# Mutations in a Minibinder Against an SDR Family Oxidoreductase

The target is an SDR family NAD(P)-dependent oxidoreductase from Pseudomonadota, possibly one domain of the full protein.

Target sequence: MMKRIALVTGGMGGLGEAISIKLHDAGHTVVVTHSPGNATAQDWLAAMAASGREMRAYEVDVSDYDACQACAAQILADVG

Starting minibinder, the first parent: QNLLKRHLNLARAYAKQAKNAIPFPVRAKTKDGKVSSTVVVVEDDEDEEEETKEIIEEAVEDFLQ

The two are predicted to dock like this:
Amino acid sequence: MMKRIALVTGGMGGLGEAISIKLHDAGHTVVVTHSPGNATAQDWLAAMAASGREMRAYEVDVSDYDACQACAAQILADVG
Amino acid sequence: QNLLKRHLNLARAYAKQAKNAIPFPVRAKTKDGKVSSTVVVVEDDEDEEEETKEIIEEAVEDFLQ
């Protein structure tokens, strides 16, 4: 059974985190994004891993169109 | 200016390149009046889309409660 990919933009934020957890627990491969300079992203990933949830994270400035295009391509290359 | 619109930049870029990907824009207003926004993009079809929507709605309800 192939796992479906779920991308959650800003998935480490309060709303995004709640969604990321539910989608992971439903069996998705969860990919989250966070803003550049988020100093807590690695701690967030470690906390998810400690609770049994392995997620992937990508840094991107969502206001930067070119960065969004590059980030989307990288995600697909990695998990697609 | 619109936070959801900014998140849609990424979601649309991903959905264009991923086949059969469906974006789910999500907004939630907390008790203190702040609006949180995210976009979920999932490789879904027919019945899978509805299941995903239900999961997202549960997560939003839990976040707001």
């Amino acid at each position: 059974m192939m796992k479906r990919i779920a991308l959650v933009t800003g998935g480490m934020g309060g709303l995004g985190e709640a969604i990321s957890i539910k989608l992971h627990d439903a069996g998705h491969t969860v990919v989250v994004t966070h803003s550049p300079g988020n100093a807590t992203a690695q701690d967030w990933l470690a906390a998810m891993a400690a609770s049994g949830r392995e997620m992937r994270a990508y840094e991107v400035d969502v206001s930067d169109y070119d960065a969004c295009q590059a980030c989307a391509a990288q995600i697909l290359a990695d998990v697609g | 200016q619109n936070l959801l619109k900014r998140h849609l930049n990424l979601a649309r870029a991903y959905a264009k390149q991923a086949k059969n990907a469906i974006p789910f824009p999500v907004r939630a207003k907390t008790k203190d009046g702040k609006v949180s926004s995210t976009v979920v993009v999932v490789e879904d079809d027919e019945d899978e889309e509805e299941e995903t929507k239900e999961i997202i709605e549960e997560a939003v309800e839990d976040f707001l409660q």

All structures and binding changes described here are computed, not measured: each change is a structure prediction model's estimate of how well a variant's interface holds together.

## 1. Positions 26, 36 and 59

The first mutant combines V to D at position 26, S to V at position 36 and A to L at position 59, and it is predicted to destabilize the complex strongly. The parent stays unchanged. In the parent, binder V26 on the first strand packs against target L15 and I19, and binder S36 on the second strand rests on L15. D26 loses its hold on the target, while V36 only grazes T9 and G10. On the second helix, L59 still covers target A18, I19 and K22, as A59 does. The whole binder also shifts, and binder N9 loses its hydrogen bond to the backbone of V62. A charged aspartate probably suits the nonpolar L15 and I19 poorly, but the three mutations cannot be separated.

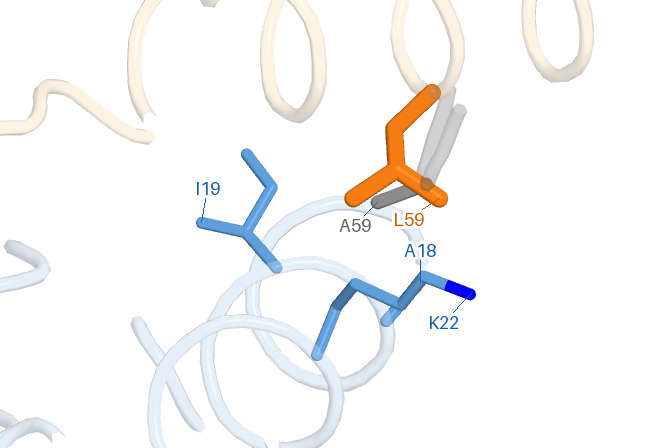
Mutation of A (gray) to L (orange) at binder position 59, with target residues A18, I19 and K22 in blue. Here and below, any dashes link polar atoms that lie close in one sampled model; only those that persist from model to model count as bonds in the text.

## 2. Position 48

A single mutation, E to M at position 48, is predicted to stabilize the complex, and M48 is carried into the parent. Position 48 lies on the binder's second helix, where E48 forms a salt bridge with target R4. M48 gives up that charge pair and makes no lasting contact of its own. The lost contact does not explain the gain. It does suggest that this salt bridge is dispensable in the model.

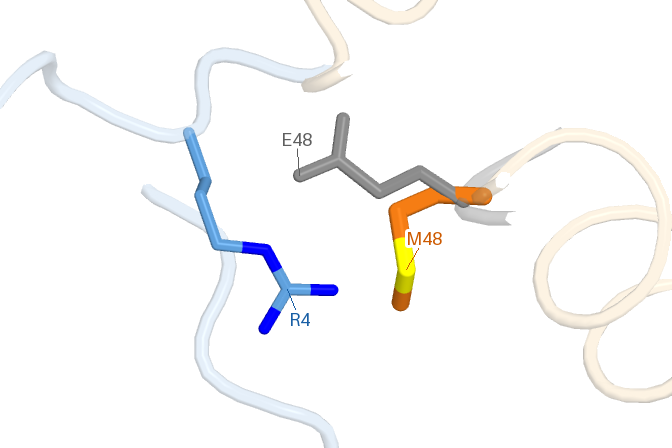
Mutation of E to M at binder position 48, shown with target residue R4.

## 3. Positions 14, 39 and 55

With Y to H at position 14, V to R at position 39 and I to F at position 55, the modelled interaction gets much weaker, and the parent is kept. Binder Y14, on the first helix, lies across target L7, A72, I75 and L76; H14 keeps only L7. R39 preserves the strand's backbone hydrogen bonds with T9. F55 still packs on K22 and A26 but leaves L23. Nearby, binder Q17 loses its hydrogen bonds to the backbone of Q69 and A73. Histidine is smaller and more polar than tyrosine, which may make it a poor cover for this largely nonpolar patch, though the other two mutations may contribute.

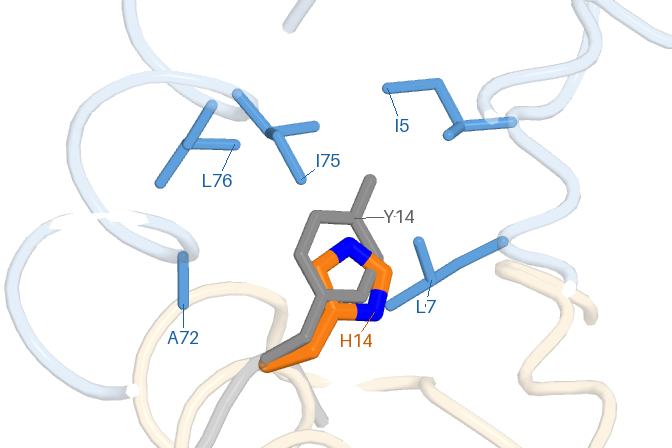
Mutation of Y to H at binder position 14, shown with target residues I5, L7, A72, I75 and L76.

## 4. Position 63

F to D at position 63 is tested alone, and predicted affinity decreases sharply. The parent does not change. F63 sits near the end of the binder's second helix and packs on target G14 and L15. D63 leaves both and rests against A18 instead. Binder E58 gains a salt bridge with target K22, yet this does not make up the loss. The likely reason is that a small, charged side chain cannot replace a large aromatic one against L15.

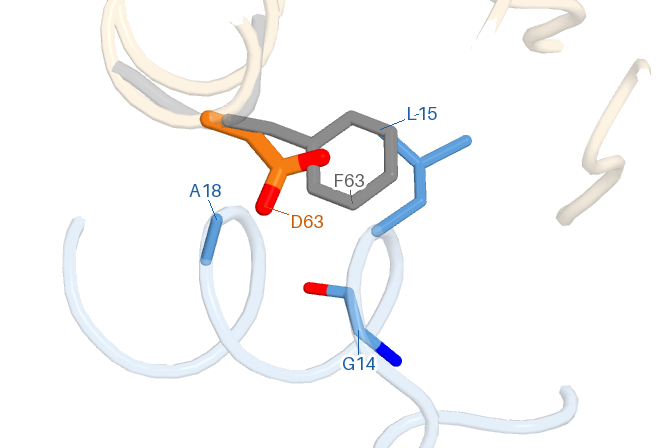
Mutation of F to D at binder position 63, shown with target residues G14, L15 and A18.

## 5. Positions 17, 38 and 62

This mutant carries Q to N at position 17, T to K at position 38 and D to F at position 62; it is predicted to destabilize the complex by a large margin, so the parent stands. Binder Q17 hydrogen-bonds to target Q69 and to the backbone of Q69 and A73. The shorter N17 loses all of this and merely brushes L76. K38 exchanges T38's hydrogen bonds with T9 for one to the backbone of G10, and spreads over L15, G16 and I19. F62 gives up D62's salt bridge with K22. An uncharged ring cannot replace that charge pair, a plausible part of the loss, but the shares are unknown.

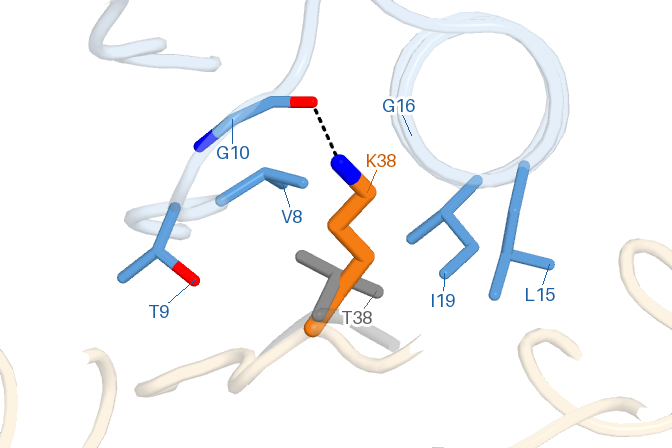
Mutation of T to K at binder position 38, shown with target residues V8, T9, G10, L15, G16 and I19.

## 6. Positions 10, 43 and 63

Here the mutations are L to Y at position 10, E to R at position 43 and F to V at position 63. The modelled interaction becomes far weaker, and the parent is retained. Binder L10 sits on target T9, T33, V62, C68 and C71; Y10 reaches L7 and A72 as well but drops V62. R43 keeps the backbone pairing with I5 and adds a side-chain hydrogen bond to the backbone of G80. V63 still meets L15 but no longer G14. Binder N9 also loses its hydrogen bond to the backbone of V62. Valine's smaller surface at position 63 may account for part of the damage.

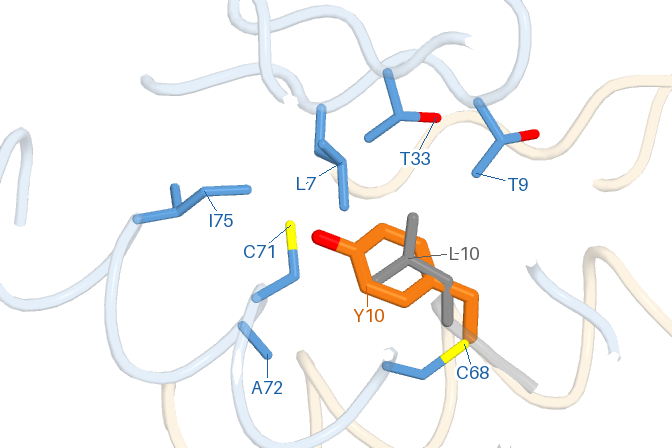
Mutation of L to Y at binder position 10, shown with target residues L7, T9, T33, C68, C71, A72 and I75.

## 7. Positions 18, 43 and 59

Combining A to I at position 18, E to W at position 43 and A to V at position 59 lowers predicted affinity severely, leaving the parent as it was. Binder I18 touches target L76 only lightly, where binder A18 packs on it. W43 packs on I5 but loses the backbone pairing that E43 makes there. V59 retains all of A59's contacts, with target A18, I19 and K22. New salt bridges, from binder E51 to R4 and from binder E58 to K22, do not rescue the mutant. The lost pairing at I5 may matter, as may Q17's lost hydrogen bonds to the backbone of Q69 and A73, but the contacts do not settle the cause.

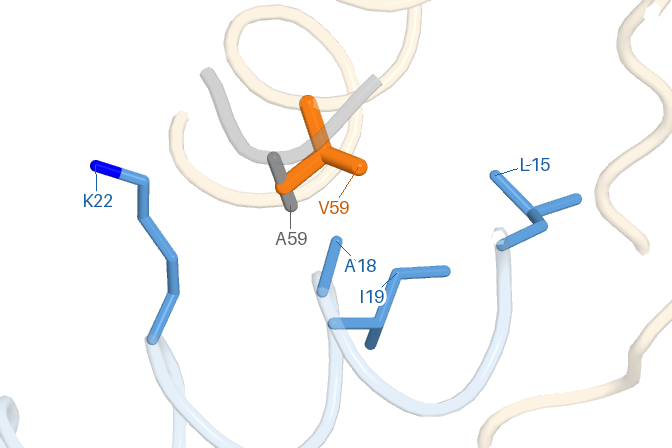
Mutation of A to V at binder position 59, shown with target residues L15, A18, I19 and K22.

## 8. Position 9

Replacing N with R at position 9 leaves predicted affinity essentially unchanged, and N9 remains in the parent. Both side chains, on the binder's first helix, hydrogen-bond to the backbone of target V62 and pack on C68. R9 also reaches Y65, as its greater length allows. That extra contact brings no clear benefit in this background.

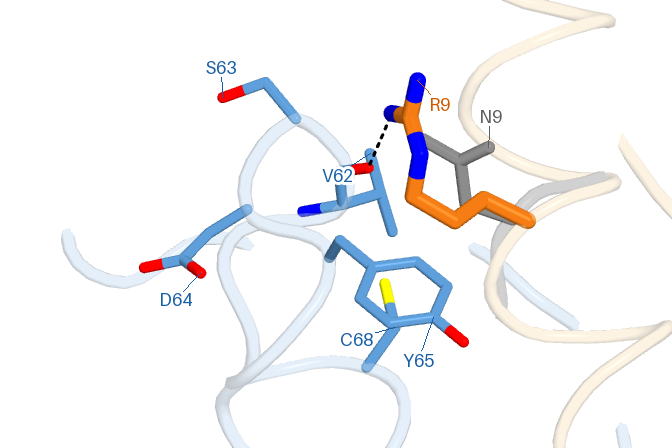
Mutation of N to R at binder position 9, shown with target residues V62, S63, D64, Y65 and C68.

## 9. Positions 7, 17 and 38

The mutant with H to N at position 7, Q to K at position 17 and T to S at position 38 is predicted to destabilize the complex, and it is not carried forward. Binder H7 hydrogen-bonds to target T9, whereas N7 only skims T9 and V62. K17 keeps its packing on A72 and A73 but loses L76 and every hydrogen bond that Q17 makes. S38 still hydrogen-bonds to T9 and gains backbone pairing with it, at the cost of T38's packing on L15. Lost hydrogen bonding at Q69 is a reasonable suspect, though the combination hides each mutation's share.

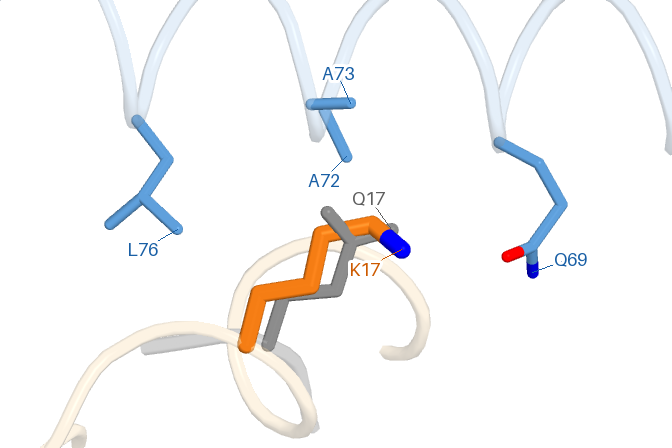
Mutation of Q to K at binder position 17, shown with target residues Q69, A72, A73 and L76.

## 10. Positions 14, 38 and 39

Y to I at position 14, T to W at position 38 and V to Y at position 39 together weaken the modelled interaction greatly; the parent is unaltered. I14 holds on to target L7 and A72 but loses I75 and L76. W38 trades T38's hydrogen bonds with T9 for one to the backbone of G10, while still packing on L15. Y39 keeps its backbone hydrogen bonds with T9. Binder A28 and S36 both come away from L15. Isoleucine is nonpolar but lacks tyrosine's broad ring, which may explain the reduced cover at position 14.

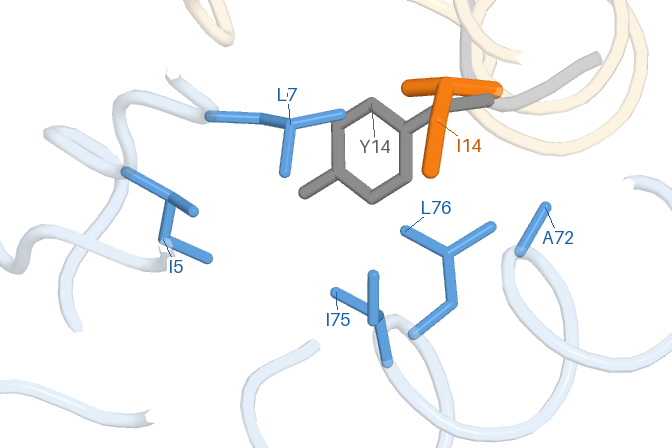
Mutation of Y to I at binder position 14, shown with target residues I5, L7, A72, I75 and L76.

## 11. Positions 10, 38 and 55

Predicted affinity drops steeply when L to T at position 10, T to Q at position 38 and I to S at position 55 are combined, and the parent is kept. T10 retains only C68 from L10's set of target contacts. Q38 loses the hydrogen bonds with T9 and packs on L15, G16 and I19. On the second helix, I55 packs on K22, L23 and A26, and S55 barely reaches any of them. Serine's small, polar side chain likely offers too little nonpolar surface there, but the loss cannot be assigned to one position.

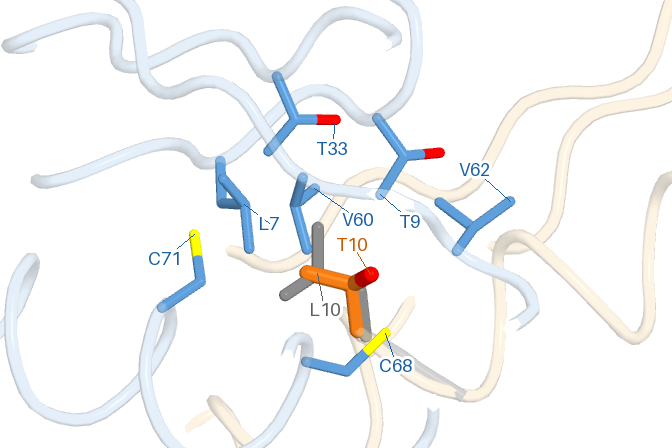
Mutation of L to T at binder position 10, shown with target residues L7, T9, T33, V60, V62, C68 and C71.

## 12. Positions 37, 41 and 43

S to D at position 37, V to L at position 41 and E to Q at position 43 produce a mutant with no meaningful change in predicted affinity, so the parent stays. D37 touches target L15 as lightly as S37 does. L41 keeps both the packing on L7 and the backbone pairing with it, and Q43 keeps the backbone pairing with I5. The preserved contacts fit the flat result.

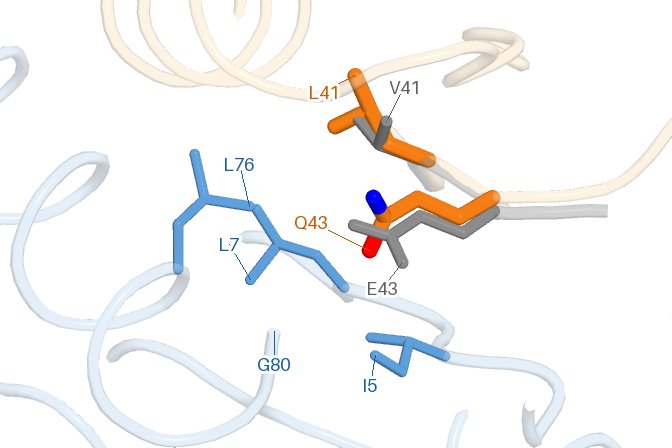
Mutations of V to L at binder position 41 and E to Q at position 43, shown with target residues I5, L7, L76 and G80.

## 13. Positions 7, 10 and 43

For H to T at position 7, L to T at position 10 and E to V at position 43, the modelled interaction is about as strong as before, and the parent carries on. T7 loses the hydrogen bond to T9 and moves onto V62. T10 contacts only C71 and A72. V43 keeps the backbone pairing with I5 and adds packing on K3. Elsewhere, binder D44 gains a salt bridge with R4, while N9 loses its bond to the backbone of V62. The gains may offset the losses, but the contacts alone would not foretell a neutral result.

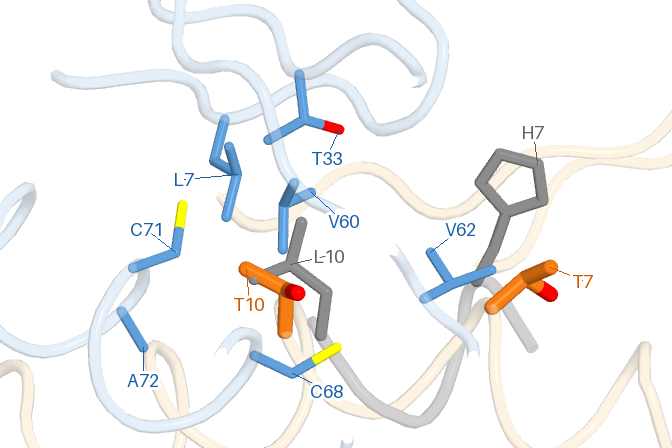
Mutations of L to T at binder position 10 and H to T at position 7, shown with target residues L7, T33, V60, V62, C68, C71 and A72.

## 14. Positions 6, 17 and 38

The mutant with R to L at position 6, Q to R at position 17 and T to S at position 38 is predicted to stabilize the complex, and all three mutations enter the parent. Binder L6 packs on target V62 and S63, where R6 meets only V62. R17 keeps a hydrogen bond to Q69 and packs on Q69, A72 and A73, though it loses Q17's backbone bonds. S38 takes up backbone pairing with T9 as V39 gives it up. Leucine's nonpolar side chain plausibly suits V62 better than a charged arginine, but the gain belongs to the set.

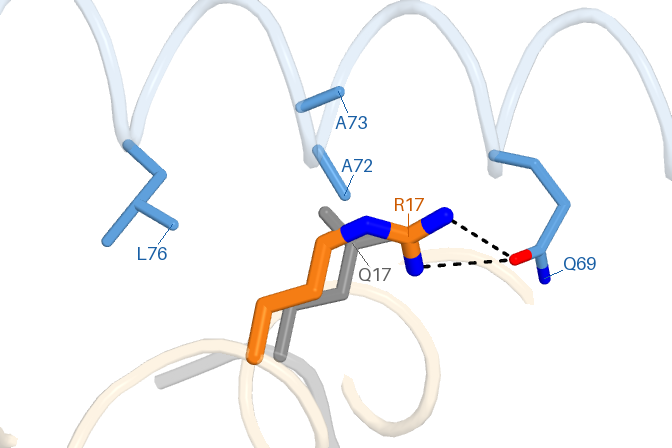
Mutation of Q to R at binder position 17, shown with target residues Q69, A72, A73 and L76.

## 15. Positions 9, 14 and 48

N to R at position 9, Y to F at position 14 and M to A at position 48 together raise predicted affinity, and this mutant becomes the parent. R9 hydrogen-bonds to the backbone of both V62 and S63 and packs on Y65 and C68. F14 gives up Y14's hydrogen bond to the backbone of G80 and covers target L7, A72, I75 and L76. A48 makes no lasting contact, little different from M48's faint touch on R4. On the second strand, binder V42 now pairs with the backbone of R4. Phenylalanine, aromatic but less polar than tyrosine, may suit this greasy patch, although no single mutation can claim the gain.

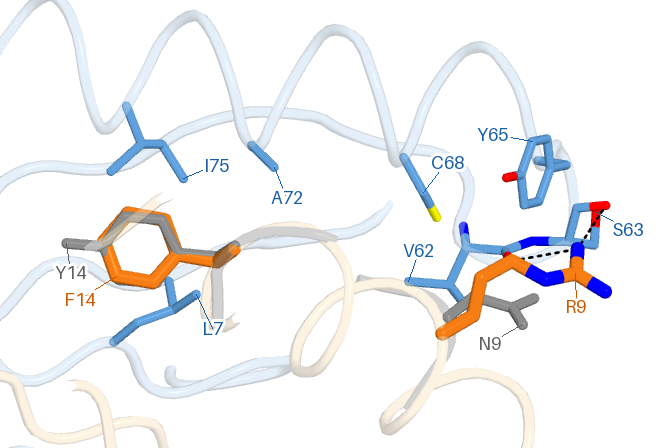
Mutations of Y to F at binder position 14 and N to R at position 9, shown with target residues L7, V62, S63, Y65, C68, A72 and I75.

## 16. Positions 7, 10 and 36

With H to R at position 7, L to F at position 10 and S to D at position 36, the complex is predicted to be less stable, and the parent is retained. R7 packs on T9 and V62 but lacks H7's hydrogen bond to T9. F10 touches more of the target than L10, adding L7, V60 and A72. D36 gains a hydrogen bond to the backbone of L15. Meanwhile, binder R9 loses S63 and C68, and binder A13 leaves Q69. These losses may outweigh the new contacts, but the balance is not obvious.

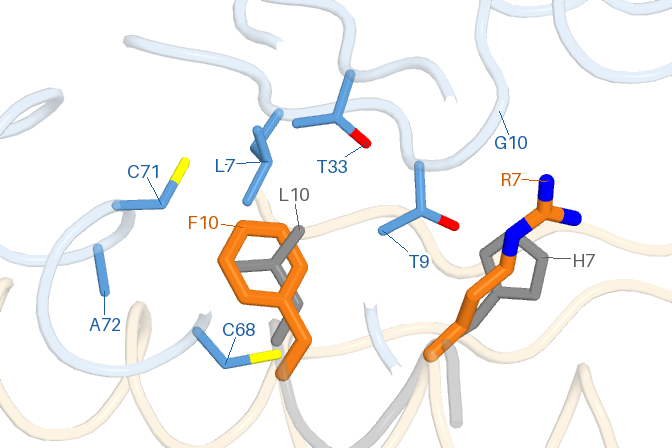
Mutations of L to F at binder position 10 and H to R at position 7, shown with target residues L7, T9, G10, T33, C68, C71 and A72.

## 17. Positions 19, 62 and 63

K to E at position 19, D to Y at position 62 and F to V at position 63 make a mutant whose predicted affinity falls heavily; the parent remains in place. E19 loses only a faint touch on target M1. Y62 loses the salt bridge with K22 and just grazes that residue. V63 keeps L15 but not G14. The missing negative charge at position 62 and the smaller side chain at position 63 are both plausible causes, and this mutant does not separate them.

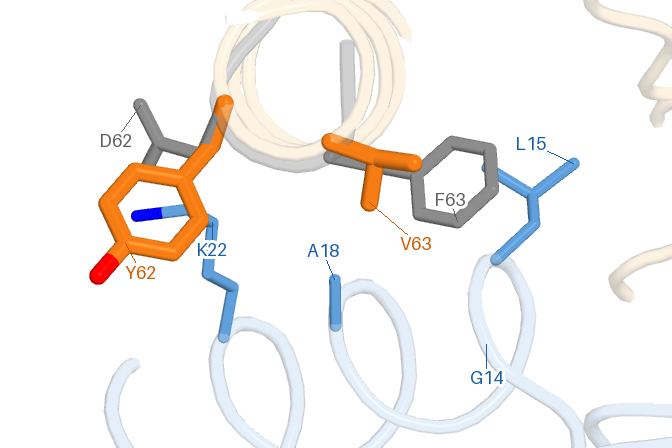
Mutations of F to V at binder position 63 and D to Y at position 62, shown with target residues G14, L15, A18 and K22.

## The best design and what this target wants

The best design overall is the mutant from section 15. It differs from the start by L6, R9, F14, R17, S38 and A48, and is predicted to bind far more strongly.

Final sequence: QNLLKLHLRLARAFAKRAKNAIPFPVRAKTKDGKVSSSVVVVEDDEDAEEETKEIIEEAVEDFLQ

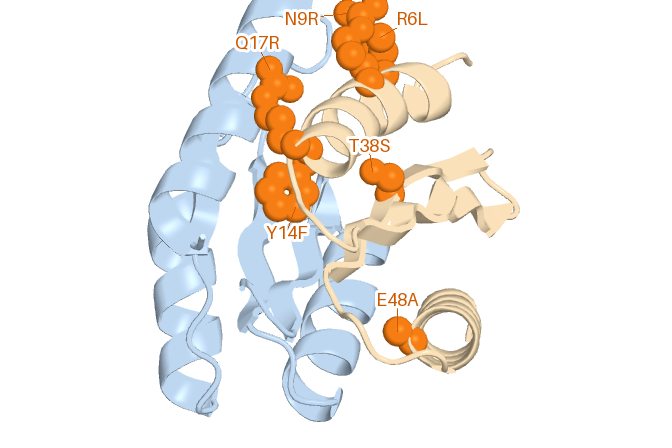
The whole final complex, with the target in pale blue, the binder in pale orange and the side chains that differ from the start as orange spheres.

The clearest lesson is at position 63, where the predictions favor a large aromatic side chain against target G14 and L15. Aspartate alone is strongly harmful there, and both sets containing valine fare badly. Next to it, an acid at position 62 pairs with K22, and both sets that put an uncharged ring there lose heavily.

On the first helix, position 14 favors a nonpolar aromatic over L7, A72, I75 and L76; sets with histidine or isoleucine do poorly. Leucine at position 10 remains the safest choice, since larger rings appear only in losing sets and threonine gives mixed results. Position 17 favors a side chain that can hydrogen-bond to Q69, such as glutamine or arginine. Leucine at position 6 and arginine at position 9 belong to improved sets, but arginine at 9 is neutral alone.

On the second strand, the predictions favor backbone pairing with the target's strand from R4 to T9. A small hydroxyl side chain at position 38 fits beside T9, whereas lysine, tryptophan and glutamine occur only in strongly weakened sets. Position 43 tolerates glutamine and valine in neutral sets that preserve the pairing with I5.

Nonpolar side chains at positions 26 and 55 suit the surface around L15, I19 and L23, and alanine at position 59 is best left alone, though these lessons rest on combined mutations. Glutamate at position 48 is unnecessary despite its salt bridge with R4. The main things to avoid are charge against L15, loss of the acid facing K22, and judging a mutation by its number of contacts alone.